# A nanobody against an archaeal DNA repair methyltransferase

The target is an archaeal methylated-DNA--[protein]-cysteine S-methyltransferase, a protein that repairs DNA by moving a methyl group onto one of its own cysteines.

Target sequence: MDNLSSYTQKVLSCTRLVPVGYVTTYGAISKVVGGIARSVGRVEASNPFPLLIPCHRVVCSDLSIGGYGYGEHVKMDLLQREDRNYEESTNIKVKDRELTLFPAELVKQKQG

Starting nanobody sequence: QVQLQESGGGLVQAGGSLRLSCAASGHTSSINAMGWFRQAPGKEREFVGAINWKEGRTSYADSVKDRFTISRDNAKNTVYLEMNNLKPEDTAVYYCAAIVDYDYDYKDEREYDYWGQGTQVTVSS

The two are predicted to dock like this:
Amino acid sequence: MDNLSSYTQKVLSCTRLVPVGYVTTYGAISKVVGGIARSVGRVEASNPFPLLIPCHRVVCSDLSIGGYGYGEHVKMDLLQREDRNYEESTNIKVKDRELTLFPAELVKQKQG
Amino acid sequence: QVQLQESGGGLVQAGGSLRLSCAASGHTSSINAMGWFRQAPGKEREFVGAINWKEGRTSYADSVKDRFTISRDNAKNTVYLEMNNLKPEDTAVYYCAAIVDYDYDYKDEREYDYWGQGTQVTVSS
């Protein structure tokens, strides 16, 4: 879509790279594309392509689940189905930067 | 609107202790996290530590870990920074800050919505 801002396109393009079984954080994306974690969070909250761009794989810096357009238990359910029993964090290259990934099983649902 | 007021700063000898307070007023029910930052003369403001409002989890900068403790009193909407074994390099203006809504990244000062005016801590050798 031509009407997405350049920043939105950068964030969503980065989010698209997060593979099944992993998550990243809003802060980690902001280190790759610019801005701050909150700016990334706003983009993820308004993601127009939720089935194609996996915003459910983006969580808070302390690995708490964060928000999701269809609710936090849906986000948690998606991550649980995507769990591949990875044990260690890893990085993937994004142009000249690196995006840190964490095993999906490390994500914590808010306890209230 | 949230207002934050730090207190408890002052002059202390190296090796000493000091407790800072940060009283929150206004729409305090919206607070998700509280943080402490400090700025020494001629330096960038740096993260000291933070506390998650609901769960009480704390996090600290490496330079103050094991010497500083953050606690809260929910009844008074007050957060404390207990500083022990103080060193001359801890000399700074200490700021209290609050995040409302989501605390996406509490170590990044740009995530904080409200700030106090700061309180001076001076550690003499």

The site spans a helical patch around target A37 and R38, loops bearing S61, D62 and G67, and the C-terminal tail around Q111. The nanobody meets it mainly through CDR3, with some help from CDR2. Numbering is sequential along each chain and follows no antibody scheme.

All structures and binding effects here are computed, not measured. Each design is compared with the reference, the best design so far, and its edits carry forward only if it becomes the new reference.

## CDR3 and binder position 52

Does N52M/K107Y do anything to binding at all? Yes, it is predicted to strengthen it. Neither old side chain has a steady target contact, nor does M52 in CDR2, but Y107 in CDR3 lies against target S61. Binder D101 also gains a salt bridge to target R38, and binder Y106 a hydrogen bond to target D62. The new ring may steady the loop, though neither edit can be credited alone. This becomes the reference.

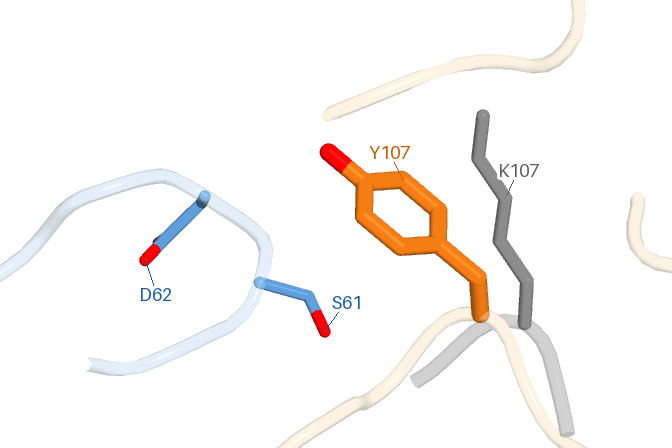
K107Y beside target S61 and D62, with the old side chain gray, the new one orange and target residues blue. Here and below, any dashes link polar atoms that lie close in one sampled model; a bond that most other predictions lack is treated as absent in the text.

Does D103P compromise binding? No, the prediction is stronger binding. This CDR3 aspartate forms a salt bridge with target K110, whereas proline only grazes target C60, and binder E55 stops packing against target Q111. The contacts do not explain the gain; proline may favor a useful loop shape. D103P joins the reference.

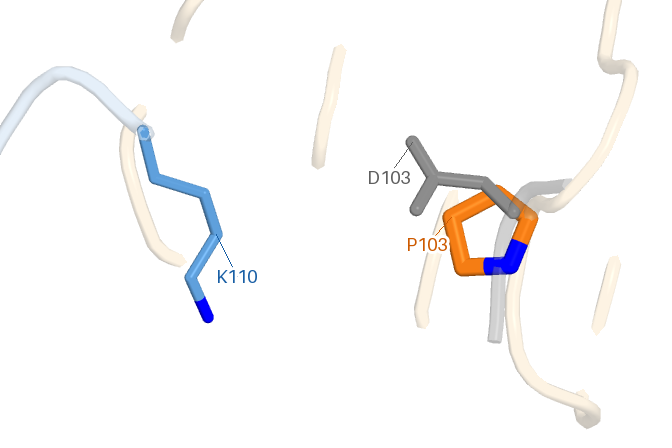
D103P with target K110.

True or false: Y104S makes the nanobody a weaker binder? True, it is predicted to be much weaker. In CDR3, Y104 nestles against target Y26, A37, R38 and G41, while its backbone hydrogen-bonds to that of target S61. With serine, no reliable binding arrangement emerges. So small a side chain probably leaves the ring's space unfilled.

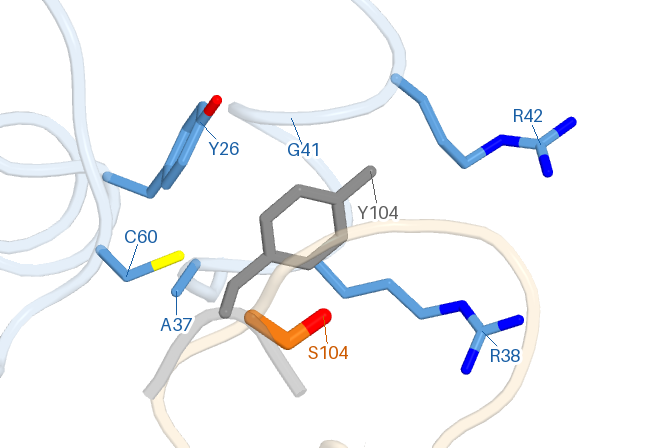
Y104S with target Y26, A37, R38, G41, R42 and C60.

Is Y106D a gain-of-affinity edit? No, predicted affinity falls sharply. Y106 of CDR3 both rests on target D62 and hydrogen-bonds to it, while aspartate merely brushes target S61. An extra backbone hydrogen bond from binder Y104 to S61 does not compensate. The likely costs are the lost ring and a negative charge brought near D62.

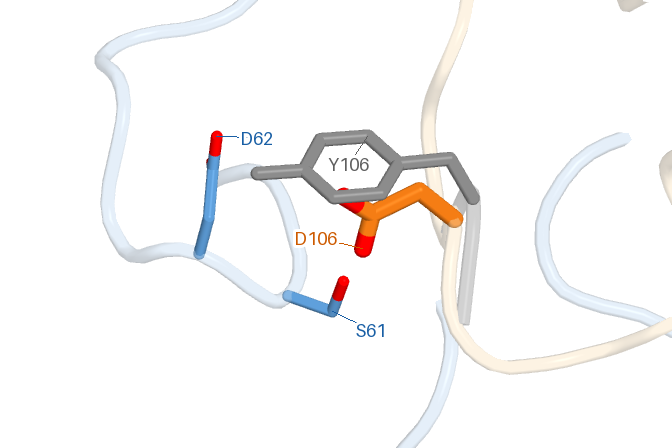
Y106D with target S61 and D62.

Does E111M strengthen the nanobody's hold? No, modelled binding gets far weaker. Binder E111, late in CDR3, lies against target I36 and A37 and hydrogen-bonds to the backbone of A37 and R38. The methionine design has no dependable pose. Methionine has similar reach, but probably cannot replace a carboxylate as a partner for backbone NH groups.

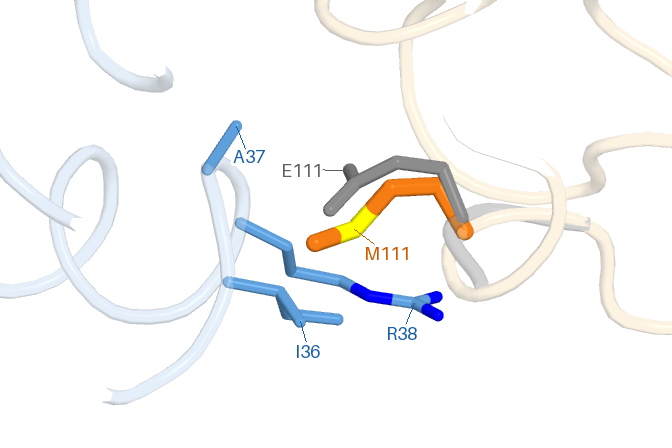
E111M laid onto the earlier pose, with target I36, A37 and R38.

## The D62 loop and the target's tail

Does R57Q/Y107W change binding? Yes, it is predicted to weaken it. In CDR2, R57 gives up its salt bridge with target D62, and glutamine instead hydrogen-bonds to the backbone of target Q111. W107 covers target S61 and D62 as tyrosine does, and binder E55 gains a salt bridge with target K110. Losing the arginine may matter, but the larger ring could also be responsible.

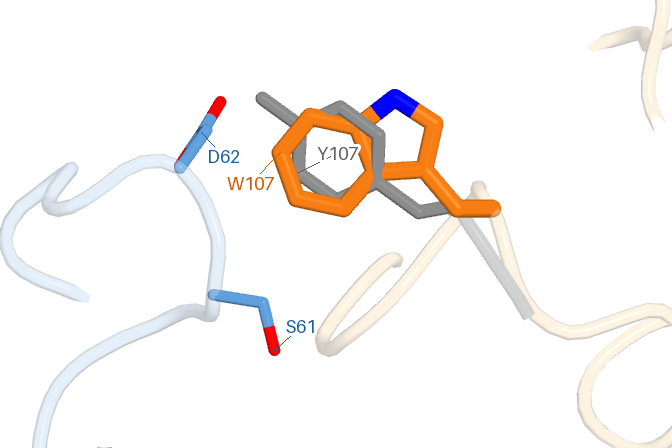
Y107W with target S61 and D62.

Does P103K compromise binding? It does not; computed binding improves. Where proline only skims target C60, lysine lies along target Q111 and hydrogen-bonds to it through both side chain and backbone. Binder M52 now reaches Q111 too, binder R57 trades its D62 salt bridge for packing on target K110, and binder E111 gains a salt bridge with target R38. A long, polar side chain seems to help gather the tail against the nanobody. P103K enters the reference.

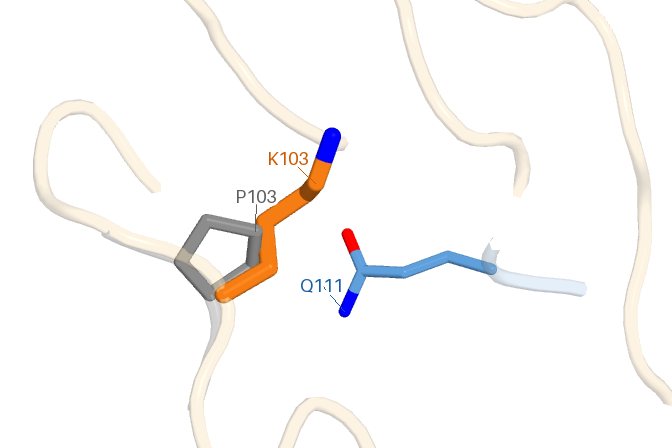
P103K with target Q111.

True or false: E55Y weakens binding? True, and the predicted loss is large. E55 in CDR2 has only a glancing contact with target Q111, yet the tyrosine design cannot be placed with confidence. That slight contact does not account for the result, though a bulky ring might crowd the tail.

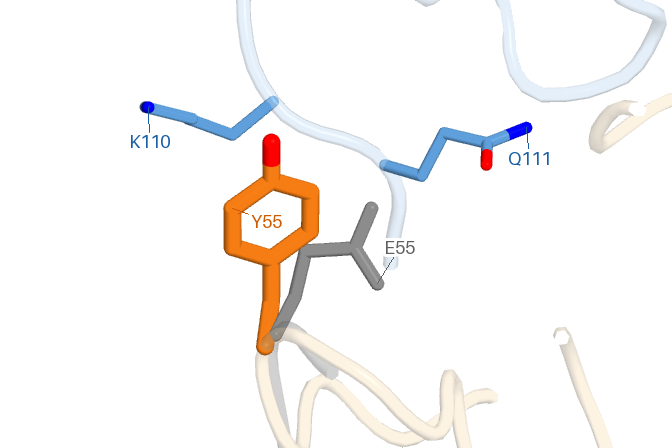
E55Y laid onto the earlier pose, with target K110 and Q111.

## The helical patch, S61 and the edges of the site

Is Y107I/R110G a gain in affinity? No, predicted affinity drops steeply. Binder Y107 covers target S61 and D62, and binder R110 leans on target I36. With both CDR3 residues replaced, the pose becomes uncertain. Isoleucine lacks the flat ring, and glycine removes a side chain while loosening the backbone, so either could be the cause.

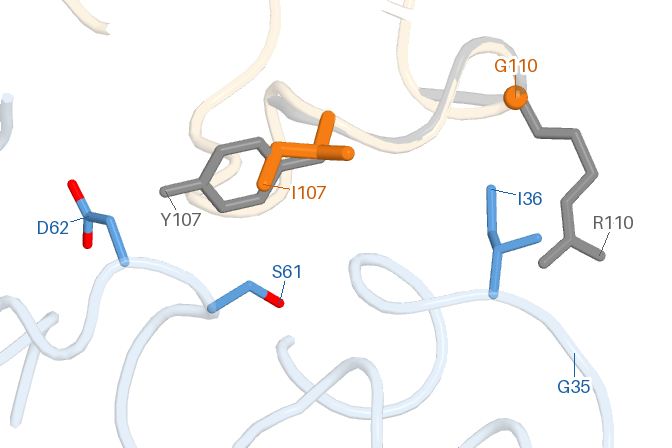
Y107I/R110G laid onto the earlier pose, with target G35, I36, S61 and D62.

Does D105S tighten the hold on the target? No, binding is expected to be much weaker. D105 in CDR3 sits against target S61 and hydrogen-bonds to it, and the serine design finds no convincing fit. Serine can form hydrogen bonds too, so the aspartate's extra reach or its charge probably matters.

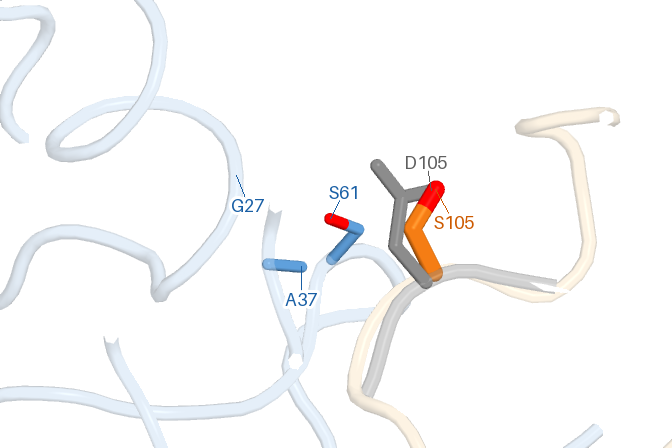
D105S laid onto the earlier pose, with target G27, A37 and S61.

Does S59V/I99L have any effect on binding? Yes, it weakens it greatly in the prediction. S59 in CDR2 only brushes target G112, and I99 in CDR3 hardly meets target R38, yet the edited nanobody has no trustworthy pose. These contacts explain little. Either edit might disturb how the loops are supported.

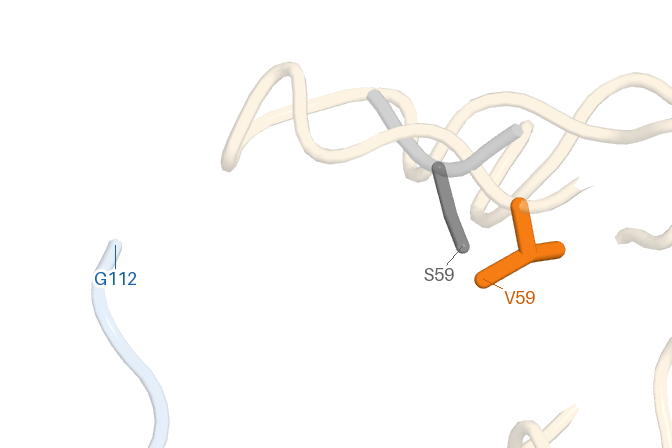
S59V with target G112.

Does D101P/Y106P compromise binding? Yes, severely, by prediction. Binder D101 packs against target R38 and forms salt bridges with R38 and R42, while binder Y106 holds target D62. No clear pose survives the two prolines. They remove both the charge and the ring and may also bend CDR3 out of shape; their effects cannot be separated here.

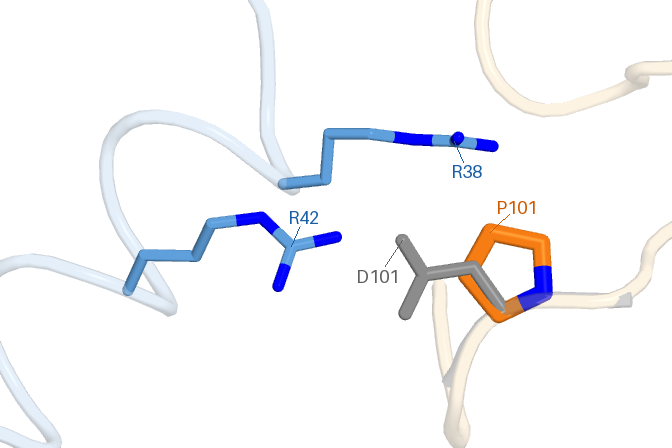
D101P laid onto the earlier pose, with target R38 and R42.

## The tail and the R38 helix

True or false: M52S makes a weaker binder? True, modelled binding is far weaker. Binder M52 rests against target Q111, while serine has no lasting target contact. Binder R57 also lets go of target K110 and Q111, and binder K103 loses its backbone hydrogen bond to Q111. In this reference, methionine appears to support a whole cluster of tail contacts.

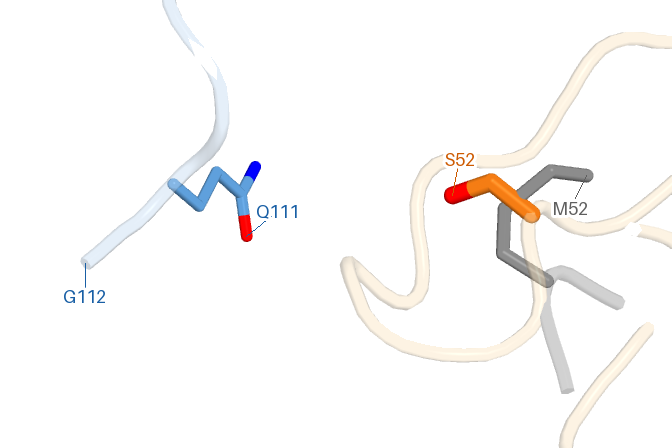
M52S with target Q111 and G112.

Does R57W raise affinity? No, it is predicted to lower it greatly. Binder R57 lies along target K110 and Q111, and with tryptophan the complex has no well-defined arrangement. A long, flexible, charged side chain may suit this polar tail better than a broad, rigid ring.

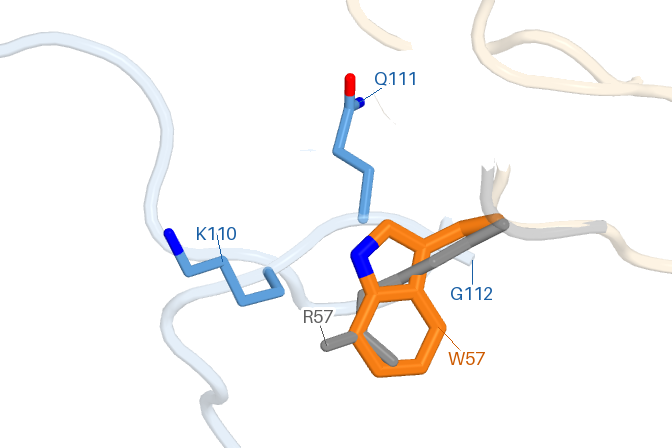
R57W laid onto the earlier pose, with target K110, Q111 and G112.

Does Y107N/E111F strengthen the nanobody's grip? No, computed binding is much weaker. N107 hydrogen-bonds to target D62 in place of tyrosine's packing on S61 and D62. F111 packs against target Y26, A37, R38 and G41, without glutamate's hydrogen bonds or salt bridge. The pose shifts: binder M52 and R57 leave the tail, and binder E55 meets the like-charged target E72. Phenylalanine may be competing for the patch that binder Y104 occupies in the reference, though neither edit is tested alone.

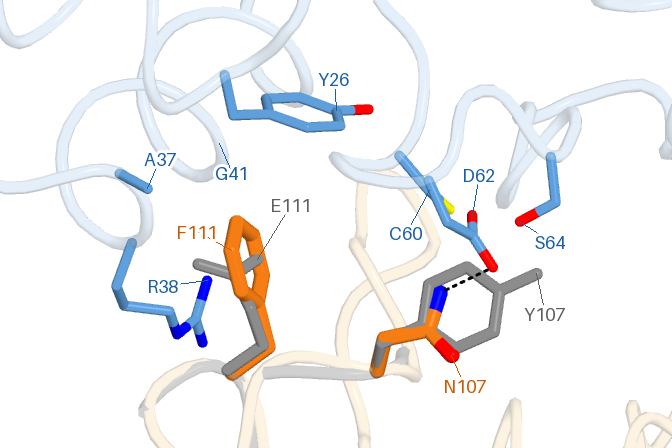
Y107N/E111F with the old binder laid onto the new pose, near target Y26, A37, R38, G41 and D62.

Does K103S make any difference to binding? Yes, a large weakening is predicted. Lysine's packing and hydrogen bonds with target Q111 give way to a faint touch on target C60. Binder R57 leaves the tail and returns to its salt bridge with target D62, and binder D101 stops packing on target R38. Serine is probably too short to hold Q111.

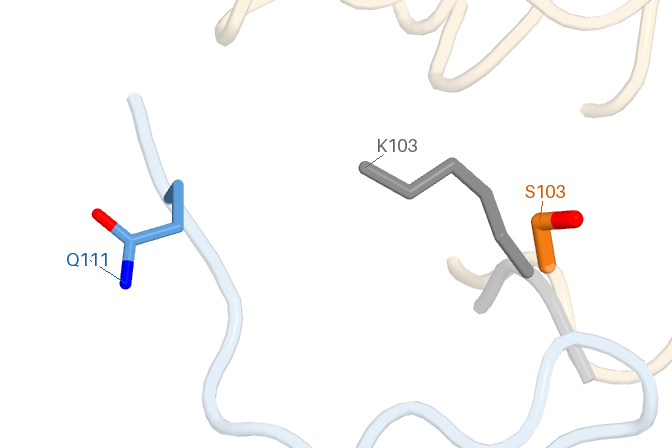
K103S with target Q111.

Does E55D compromise binding? Yes, the modelled loss is large. Glutamate just reaches target Q111, and aspartate makes no steady contact. Binder M52 also loses target Q111, binder R57 loses target K110, and binder E111 loses target I36. Since the charge is unchanged, glutamate's length and shape may help organize its neighbors.

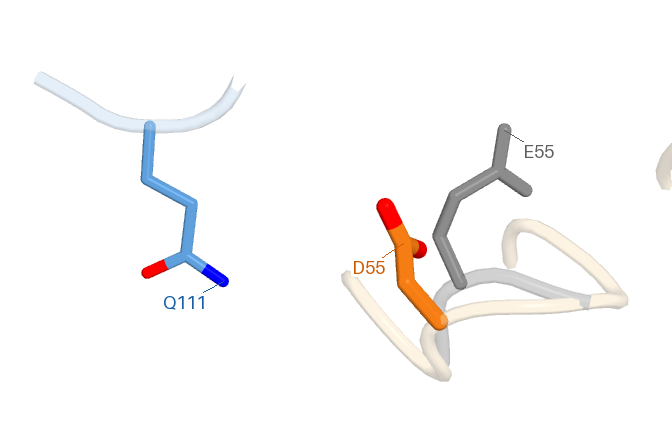
E55D with target Q111.

True or false: E111D weakens the binder? True, predicted binding falls a long way. Binder E111 packs along target I36, A37 and R38, hydrogen-bonds to the backbone of the last two, and forms a salt bridge with R38. Aspartate yields no credible pose. One carbon shorter, it probably cannot put the same charge in the same place.

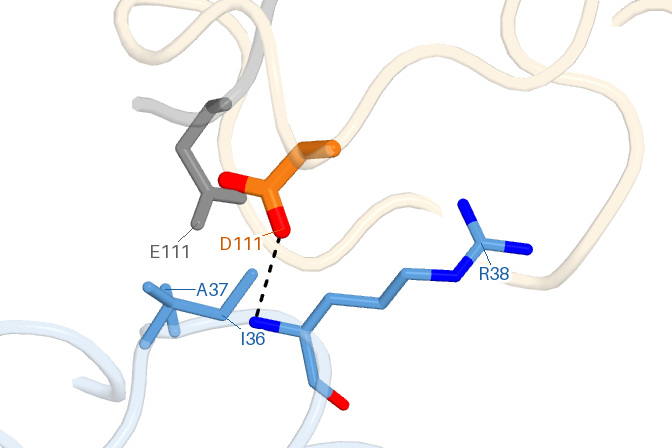
E111D with target I36, A37 and R38.

Is K103F a gain-of-affinity edit? No, expected affinity is far lower. Lysine both packs against target Q111 and hydrogen-bonds to it, while the phenylalanine design has no settled placement. The ring offers bulk but no side-chain hydrogen bond, which suggests that size alone does not satisfy this position.

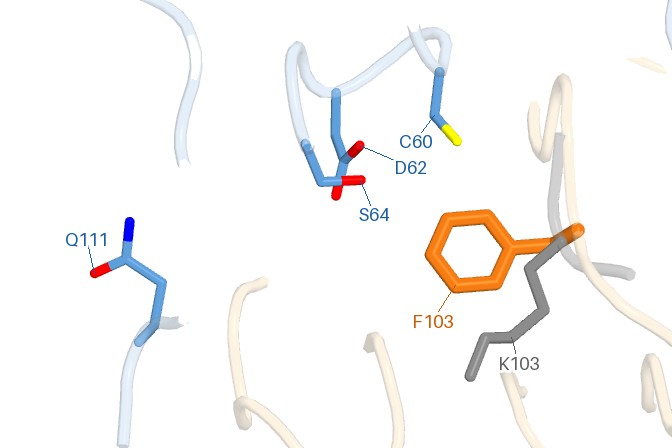
K103F with target C60, D62, S64 and Q111.

## What this target wants from a binder

The best design carries N52M/D103K/K107Y, reaching the lysine by way of proline. It has a confidently modelled interface and is predicted to bind far better than the starting nanobody.

Final sequence: QVQLQESGGGLVQAGGSLRLSCAASGHTSSINAMGWFRQAPGKEREFVGAIMWKEGRTSYADSVKDRFTISRDNAKNTVYLEMNNLKPEDTAVYYCAAIVDYKYDYYDEREYDYWGQGTQVTVSS

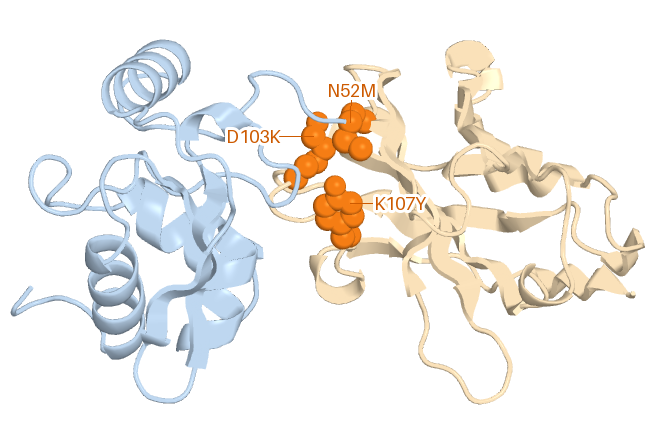
The whole final complex, with the target pale blue, the binder pale orange and side chains that differ from the start as orange spheres.

At the helical patch, the predictions favor an aromatic ring at binder 104 and a full-length glutamate at binder 111, able to reach the backbone of target A37 and R38. Acidic side chains complement the target's arginines: binder D101 pairs with R38 and R42, and binder E111 and D113 with R38. Binder R110 adds packing on target I36.

Along the target's S61 and D62 loop, they favor aspartate at binder 105 and tyrosines at 106 and 107, although 107 is only ever changed alongside another position. Binder Y102, never edited, contacts target G66 and G67.

At the tail, they favor long, flexible side chains: binder M52, R57 and K103 gather around target Q111, with binder E55 at the edge.

The predictions argue against shortening these side chains, even when the charge is kept, against aromatic rings at binder 55, 57 or 103, and against an acid at binder 106 beside target D62. Even positions with little direct contact, such as binder 55, call for caution.